# Tuning an antibody Fv against an Actinomycetes antibiotic biosynthesis monooxygenase

The target, an antibiotic biosynthesis monooxygenase: MVVFVNRLVLTGSAAELEQRYAKVADFMRAQDGIIRYRLLRSRKDPSVYFNVAEWTDQERFDRALKDPRFRSLLAPVLEVVTGEPYVTDVVLAGEAVQVG

The starting antibody Fv: VH: EVQLQESGPSLVKPSQTLSLTCSVTGDSVKDYLWSWIRKFPGNKLEYMGYITIYGSTRYHPSLKSRISITRDTSKNQYYLQLNSVTTEDTATYYCARANLYYWGQGTSVTVSS VL: DIVLTQSPATLSVTPGDSVSLSCRASQSIWFLLHWYQQKSHESPRLLIKYADALLSGIPSRFSGSGSGTDFTLSINSVETEDFGMYFCQQAYKTNHTFGGGTKLEIK

Folding the sequences together gives this model.
């Protein structure tokens, strides 16, 4: 499992980012290997968002990135943000302890 | 049409503070991210930092102890302040709107005794 | 920092020649590379965004290609107004960096 983490800084409207990103997210949800995604907004600095997406493996993530539809949906997003993307491995994980 | 214009001193003495103004017309400073970039002798470009639509800032690590970017949305201006300058800060300074690639004409600053 | 290496540093040509300018990134930046032209005493002018998207008003003799780490700016049949400096810039990370430039000059 790989986790894509991208720290985004708004260069334009937050409403435009969220609307444009929703279209990228709809594409990603349909791809083979997506597990889950979240678009998060910093409470301390509302200019900052985080995209966190979990994928089954690097190959499926790379395949989604190379799809021409991804690039066409991403380009409008990039007009309103700049990012710092990282592909990461999970090194520690856990679930909440269930009580009763 | 968006236009950016730098203004400020062309000569600054070492150890002083360099202060530059970018005047913006055609857009509102409050609505976009705004940047400062400098070009050294020898054509090296350095992205100095930015101020966001919510007023937060980020600076190049080599400058973070000396640089301040601020804005005045009522005057539609944003500013660069670079403290404790040396001759290595001699450059042409540009203001720019990020992601739409509008640049000011640039202002040449020499740091010299 | 992502390092962009431009080559050649200088390219001497006769008007009418076709040329290619190279920009190589120290890591993958996907398609997130921009090309700028800067003539003497002018500010940089954006020519191409996202590796291959030509801006409105830029002559069609300019084109861009590449992805990942290797990018090319091509000028088909250089005209006299094309002489000047060309810079690439990565837009992959917020700490944007620029290549060292290629000077296009008359032979």
């Amino acid at each position: 499992m790989v986790v894509f983490v991208n720290r985004l800084v708004l260069t334009g409207s937050a409403a435009e980012l969220e609307q444009r990103y929703a279209k990228v997210a709809d594409f990603m949800r349909a791809q083979d290997g997506i597990i889950r995604y979240r678009l998060l907004r910093s409470r301390k600095d509302p200019s900052v968002y985080f995209n966190v997406a979990e994928w089954t493996d690097q190959e499926r993530f790379d395949r989604a990135l190379k799809d021409p539809r991804f690039r066409s949906l991403l380009a409008p997003v990039l007009e309103v943000v700049t990012g710092e993307p990282y592909v990461t491995d999970v090194v520690l994980a856990g679930e909440a302890v269930q009580v009763g | 049409e968006v236009q950016l214009q730098e203004s400020g001193p062309s000569l600054v003495k070492p150890s002083q503070t360099l202060s530059l103004t970018c005047s913006v017309t055609g857009d509102s400073v409050k609505d976009y991210l705004w940047s400062w970039i400098r070009k050294f002798p020898g054509n090296k470009l350095e992205y100095m930092g930015y101020i966001t639509i919510y007023g937060s800032t980020r600076y190049h690590p080599s400058l973070k102890s000396r640089i301040s970017i601020t804005r005045d949305t009522s005057k539609n201006q944003y500013y660069l302040q670079l403290n404790s300058v040396t001759t290595e800060d001699t450059a042409t300074y540009y203001c720019a709107r990020a992601n739409l690639y509008y640049w000011g004409q640039g202002t040449s600053v020499t740091v010299s005794s | 920092d992502i390092v962009l290496t431009q080559s050649p540093a200088t390219l001497s040509v006769t008007p009418g020649d076709s040329v290619s300018l190279s920009c190589r990134a120290s890591q993958s930046i996907w398609f997130l590379l921009h090309w700028y032209q800067q003539k003497s005493h002018e500010s940089p002018r954006l020519l191409i965004k996202y590796a291959d998207a030509l801006l409105s008003g830029i002559p069609s003799r300019f084109s861009g290609s590449g992805s990942g780490t290797d990018f090319t700016l091509s000028i088909n049949s250089v005209e006299t107004e094309d002489f000047g400096m060309y810079f690439c810039q990565q837009a992959y990370k917020t700490n944007h960096t620029f290549g060292g430039g290629t000077k296009l000059e008359i032979k």

Every structure here, like every gain, loss or tie in binding, was computed rather than measured. Numbering is sequential along each chain. Antibody residues are marked heavy or light, and unmarked residues belong to the target.

The site spanned strands, loops and helices. The heavy chain covered V9 and T11, hydrogen-bonded to R41, D45 and S47, and formed a salt bridge with E84. The light chain laid aromatic rings against F4, L65, L74, L78 and P85, and paired charges with R71 and E79. Each trial made one or more swaps in the parent, the best design up to that point.

## Trial 1: light D52→Y + light Y92→S

This variant showed greatly reduced predicted binding. In the parent, light D52 formed a salt bridge with R71, and light Y92 rested on P85. The swaps removed a complementary charge and a ring suited to stacking on proline. Either loss could have mattered, but the variant could not be placed reliably on the target.

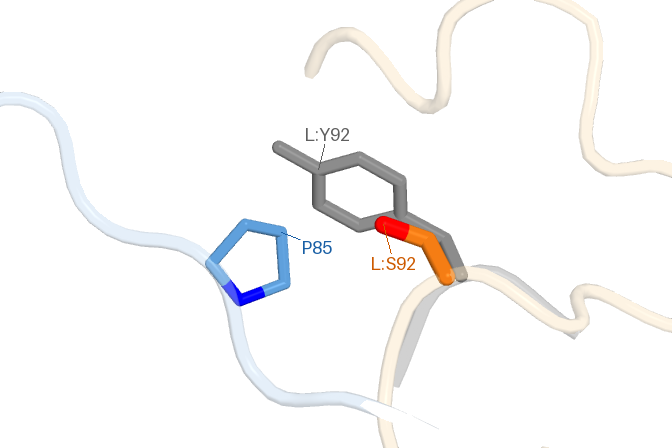
Light Y92→S beside P85, with the old side chain gray, the new one orange and target residues blue. Here and below, any dashes link polar atoms that lie close in one sampled model; the discussion ignores those that don't recur across predictions.

## Trial 2: heavy Y32→F

Introducing heavy Y32→F lowered modelled binding. This CDR-H1 residue only grazed T11, with or without its hydroxyl, so the contacts did not explain the drop.

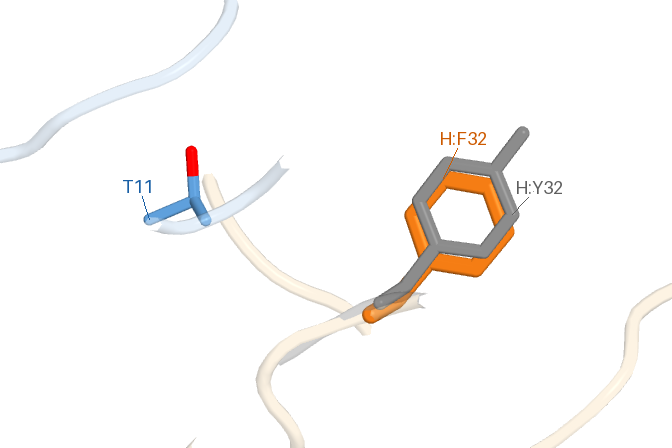
Heavy Y32→F beside target T11.

## Trial 3: heavy Y50→I + heavy T52→Q

Following these swaps, the complex was predicted to be far less stable. In CDR-H2, heavy Y50 had lain against V9 while heavy T52 hydrogen-bonded to S47. No dependable binding arrangement emerged. Isoleucine may have lacked the ring's reach, or glutamine may have been too long for threonine's place.

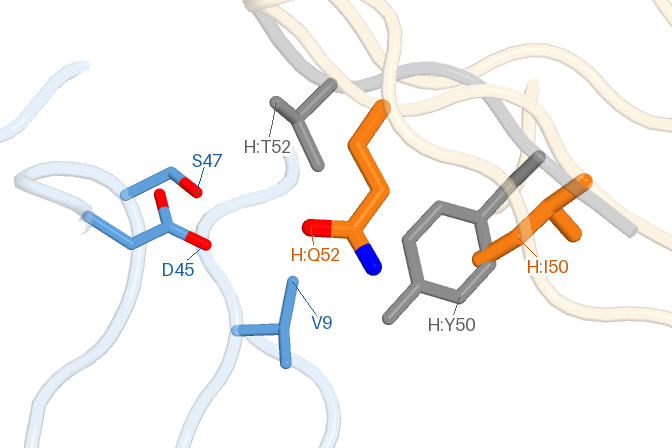
Heavy Y50→I + heavy T52→Q with target V9, D45 and S47.

## Trial 4: heavy S56→K + heavy L100→N

In this variant, computed recognition of the target was poorer than in the parent. Heavy S56 had hydrogen-bonded to D45, whereas lysine merely leaned on it, forming no salt bridge despite the opposite charge. Heavy position 100 made no lasting contact in either form. Elsewhere, light T94 lost its hydrogen bonds to G83.

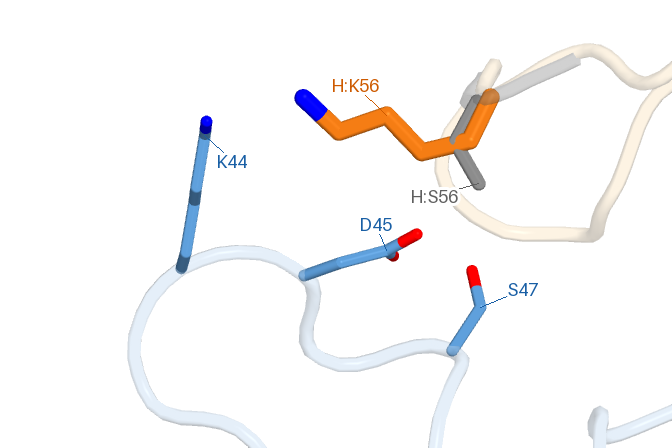
Heavy S56→K with target K44, D45 and S47.

## Trial 5: light K93→T

In a word, the prediction for light K93→T was worse. Both side chains lay against E84, but neighbouring light T94 lost its bonds to G83, and light Y50 traded a hydrogen bond to E79 for one to the L78 backbone. Threonine branches close to the main chain and may have unsettled CDR-L3.

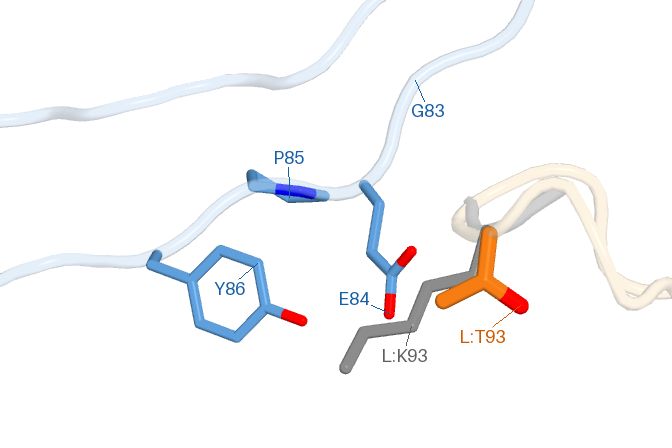
Light K93→T with target G83, E84, P85 and Y86.

## Trial 6: light Y50→K

What light Y50→K did to expected binding was reduce it sharply. This CDR-L2 tyrosine had covered L78 and hydrogen-bonded to E79, with a backbone hydrogen bond to R71. The variant had no trustworthy placement. Lysine could in principle pair with E79, but probably could not replace a broad ring over the leucine.

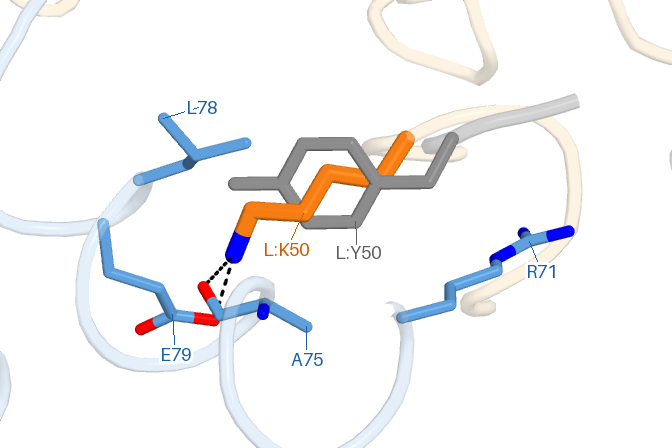
Light Y50→K with target R71, A75, L78 and E79.

## Trial 7: heavy N99→K

The heavy N99→K variant showed improved predicted binding and became the parent. The CDR-H3 asparagine had simply rested on T11. Lysine kept that contact and added hydrogen bonds to T82 and the backbone of L78 and V81, its length presumably bringing an amine within reach of their oxygens.

Light Y50 gained a bond to the L78 backbone, and light T94 met V9 while losing its G83 bonds. Those bonds therefore appeared dispensable, and their loss alone was a weak explanation for trials 4 and 5.

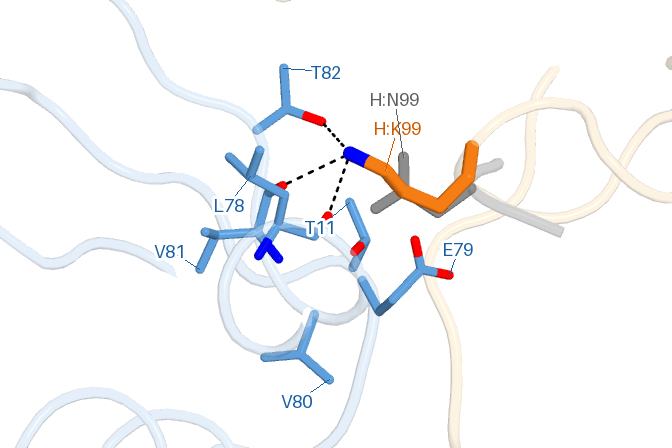
Heavy N99→K with target T11 and L78 through T82.

## Trial 8: heavy Y32→S + heavy Y101→N

Introducing this pair left modelled binding about the same, and the parent was retained. Serine, like the tyrosine before it, only brushed T11. Heavy Y101 had touched and hydrogen-bonded to E79, which asparagine did not. Bonds from heavy L33 to T11 and light Y50 to E79 also disappeared, but heavy I53 settled against L10, T11 and G12, perhaps compensating.

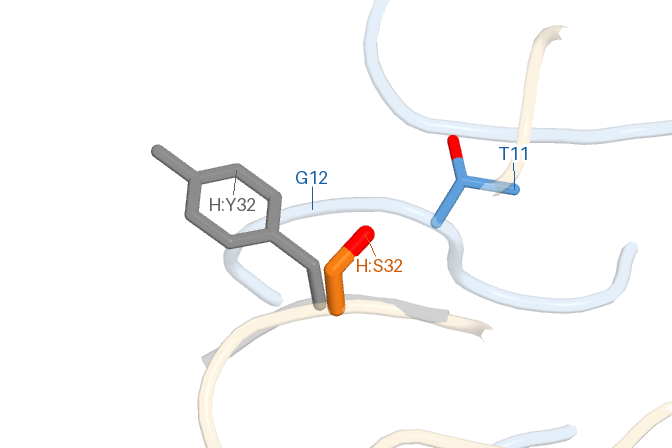
Heavy Y32→S with target T11 and G12.

## Trial 9: heavy L33→W + heavy R58→D

Following these swaps, the computed complex was much less stable. Heavy L33 had held T11 through packing and a main-chain hydrogen bond, while heavy R58 bridged to E84 close to the like-charged R7. The variant's position was too uncertain to read contacts from. Tryptophan may have crowded the T11 loop, or aspartate may have repelled E84.

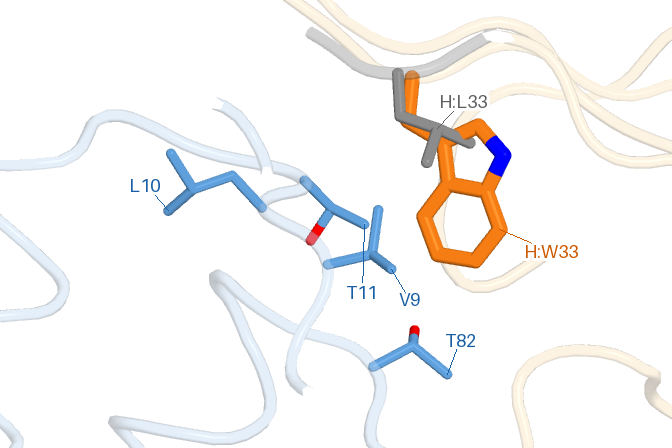
Heavy L33→W with target V9, L10, T11 and T82.

## Trial 10: light K93→N

With light K93→N, predicted recognition improved over the parent, and the swap was carried forward. Asparagine lay against E84 as lysine had, and light Y50 lost its bond to E79, so the contacts offered no clear reason. Threonine had fared worse here, albeit in an earlier parent, suggesting that more than removal of the charge was involved.

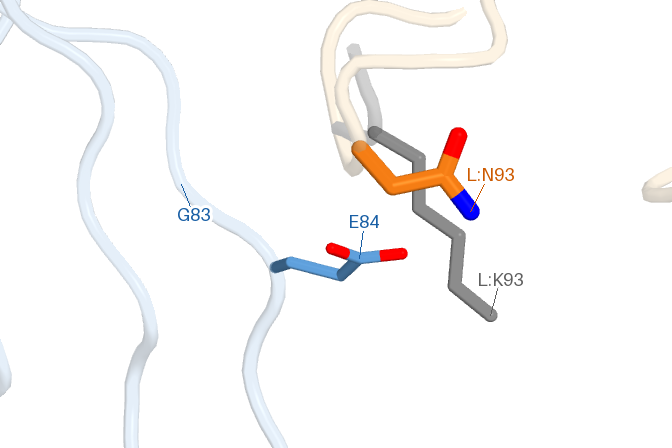
Light K93→N with target G83 and E84.

## Trial 11: heavy K30→T

Summed up in a word, the computed effect was neutral. Neither residue at this CDR-H1 position engaged the target consistently, and the swap was not kept.

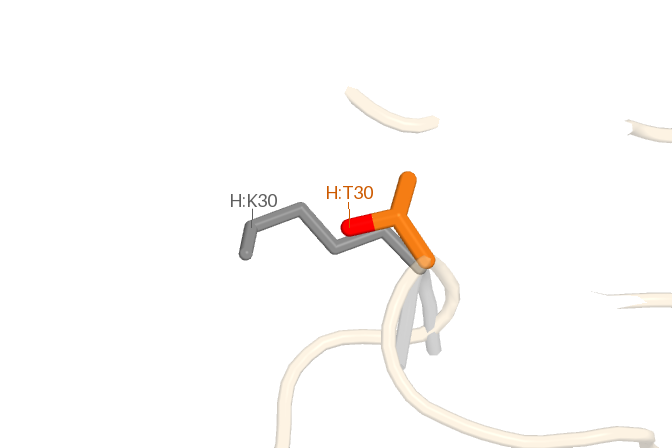
Heavy K30→T, with no target residue near enough to draw.

## Trial 12: heavy K99→N + light L32→I

What this pair did to predicted binding was weaken it greatly. Asparagine gave up lysine's bonds to L78, V81 and T82 and only skimmed E79. Light I32 sat more firmly on L78 than leucine had. Light Y50 shifted its bond from the L78 backbone to E79, and heavy T52 lost its bond to S47. The lost lysine, the new isoleucine or their combination could have been responsible.

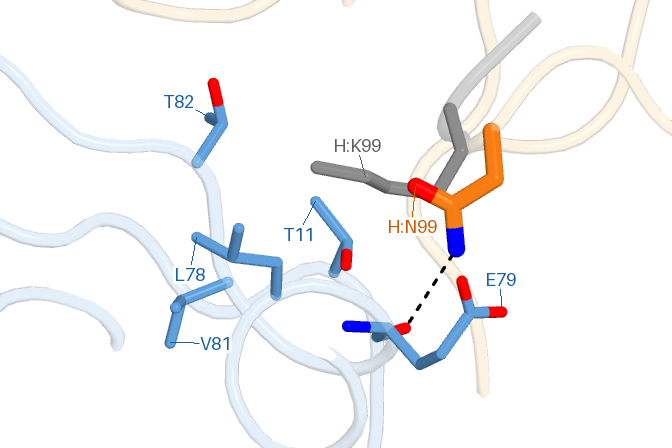
Heavy K99→N with target T11, L78, E79, V81 and T82.

## Trial 13: heavy D31→S + heavy R58→G

This variant showed stronger modelled binding and became the parent. Heavy position 31 stayed at the fringe, near G12. Glycine gave up heavy R58's salt bridge with E84, but also removed a positive charge near R7. Relief of that repulsion may have outweighed the lost pairing, although neither swap was tested alone.

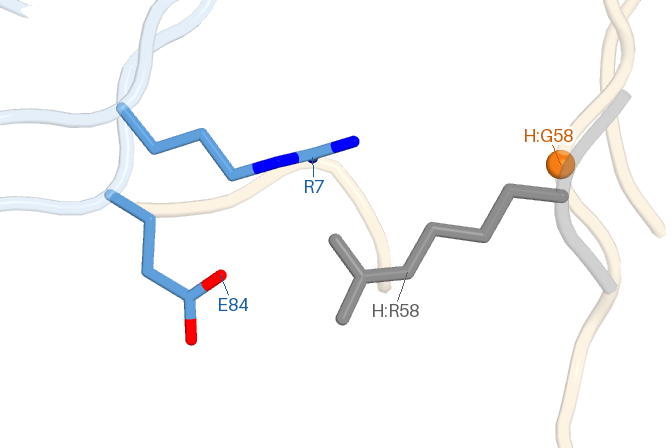
Heavy R58→G with target R7 and E84.

## Trial 14: heavy I53→L + heavy K99→N

Introducing these swaps left expected binding essentially intact, and the parent stayed. Heavy I53 had grazed G12 and S13, whereas leucine nestled against L10. Asparagine again lost lysine's contacts, but this time bonded to the E79 backbone, and light Y50 regained its bond to E79. These new contacts may have offset the loss.

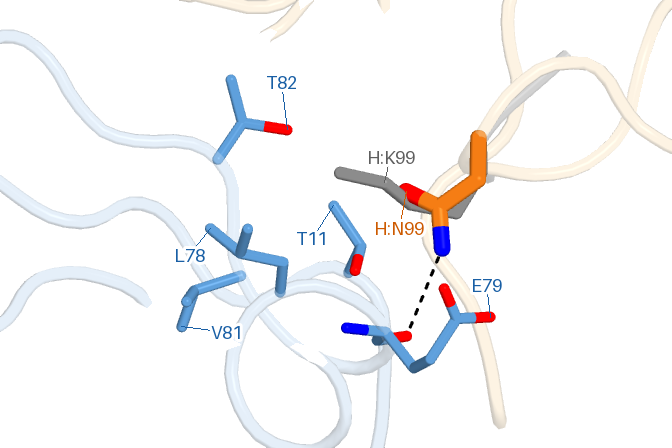
Heavy K99→N among target T11, L78, E79, V81 and T82.

## Trial 15: heavy I53→L

Following heavy I53→L alone, the complex was predicted to be about equally stable, and the swap was not adopted. Leucine again reached L10, showing that an added contact need not bring a gain. Read with trial 14, this suggested that heavy K99 was replaceable in this background.

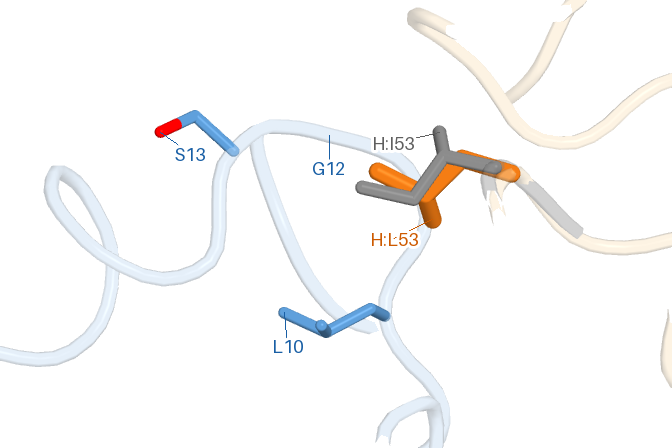
Heavy I53→L with target L10, G12 and S13.

## The resulting design

The best design came from trial 13: VH: EVQLQESGPSLVKPSQTLSLTCSVTGDSVKSYLWSWIRKFPGNKLEYMGYITIYGSTGYHPSLKSRISITRDTSKNQYYLQLNSVTTEDTATYYCARAKLYYWGQGTSVTVSS VL: DIVLTQSPATLSVTPGDSVSLSCRASQSIWFLLHWYQQKSHESPRLLIKYADALLSGIPSRFSGSGSGTDFTLSINSVETEDFGMYFCQQAYNTNHTFGGGTKLEIK

It carried heavy D31→S + heavy R58→G + heavy N99→K + light K93→N. It was predicted to bind far better than the starting Fv, with a confidently modelled interface.

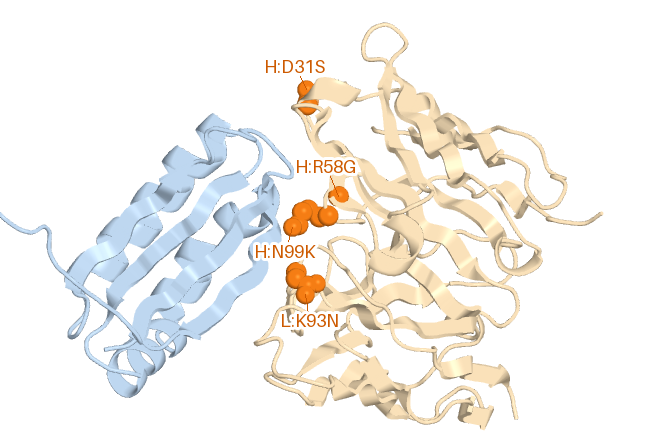
The whole final complex, with the target pale blue, the antibody pale orange and side chains that differ from the start as orange spheres.

## What this target wants from a binder

The predictions favored aromatic cover for L78, most clearly tyrosine over lysine at light 50. Light W30 and light F31 supplied further packing but were never varied. Paired swaps gave less direct support for an acid at light 52 facing R71, rings at light 92 and heavy 50 against P85 and V9, leucine at heavy 33 beside T11, and small hydroxyl side chains at heavy 52 and heavy 56 for S47 and D45.

They also favored asparagine at light 93, serine at heavy 31 together with glycine at heavy 58, and a long hydrogen-bond donor at heavy 99 reaching L78, V81 and T82, although that lysine's advantage depended on the background.

The predictions argued against phenylalanine at heavy 32, threonine at light 93, tryptophan at heavy 33 combined with aspartate at heavy 58, and isoleucine at light 32 combined with asparagine at heavy 99. Charge matching alone was a poor guide: variants placing lysine at heavy 56 or light 50, each beside a target acid, lost predicted binding, while one that surrendered a salt bridge gained it.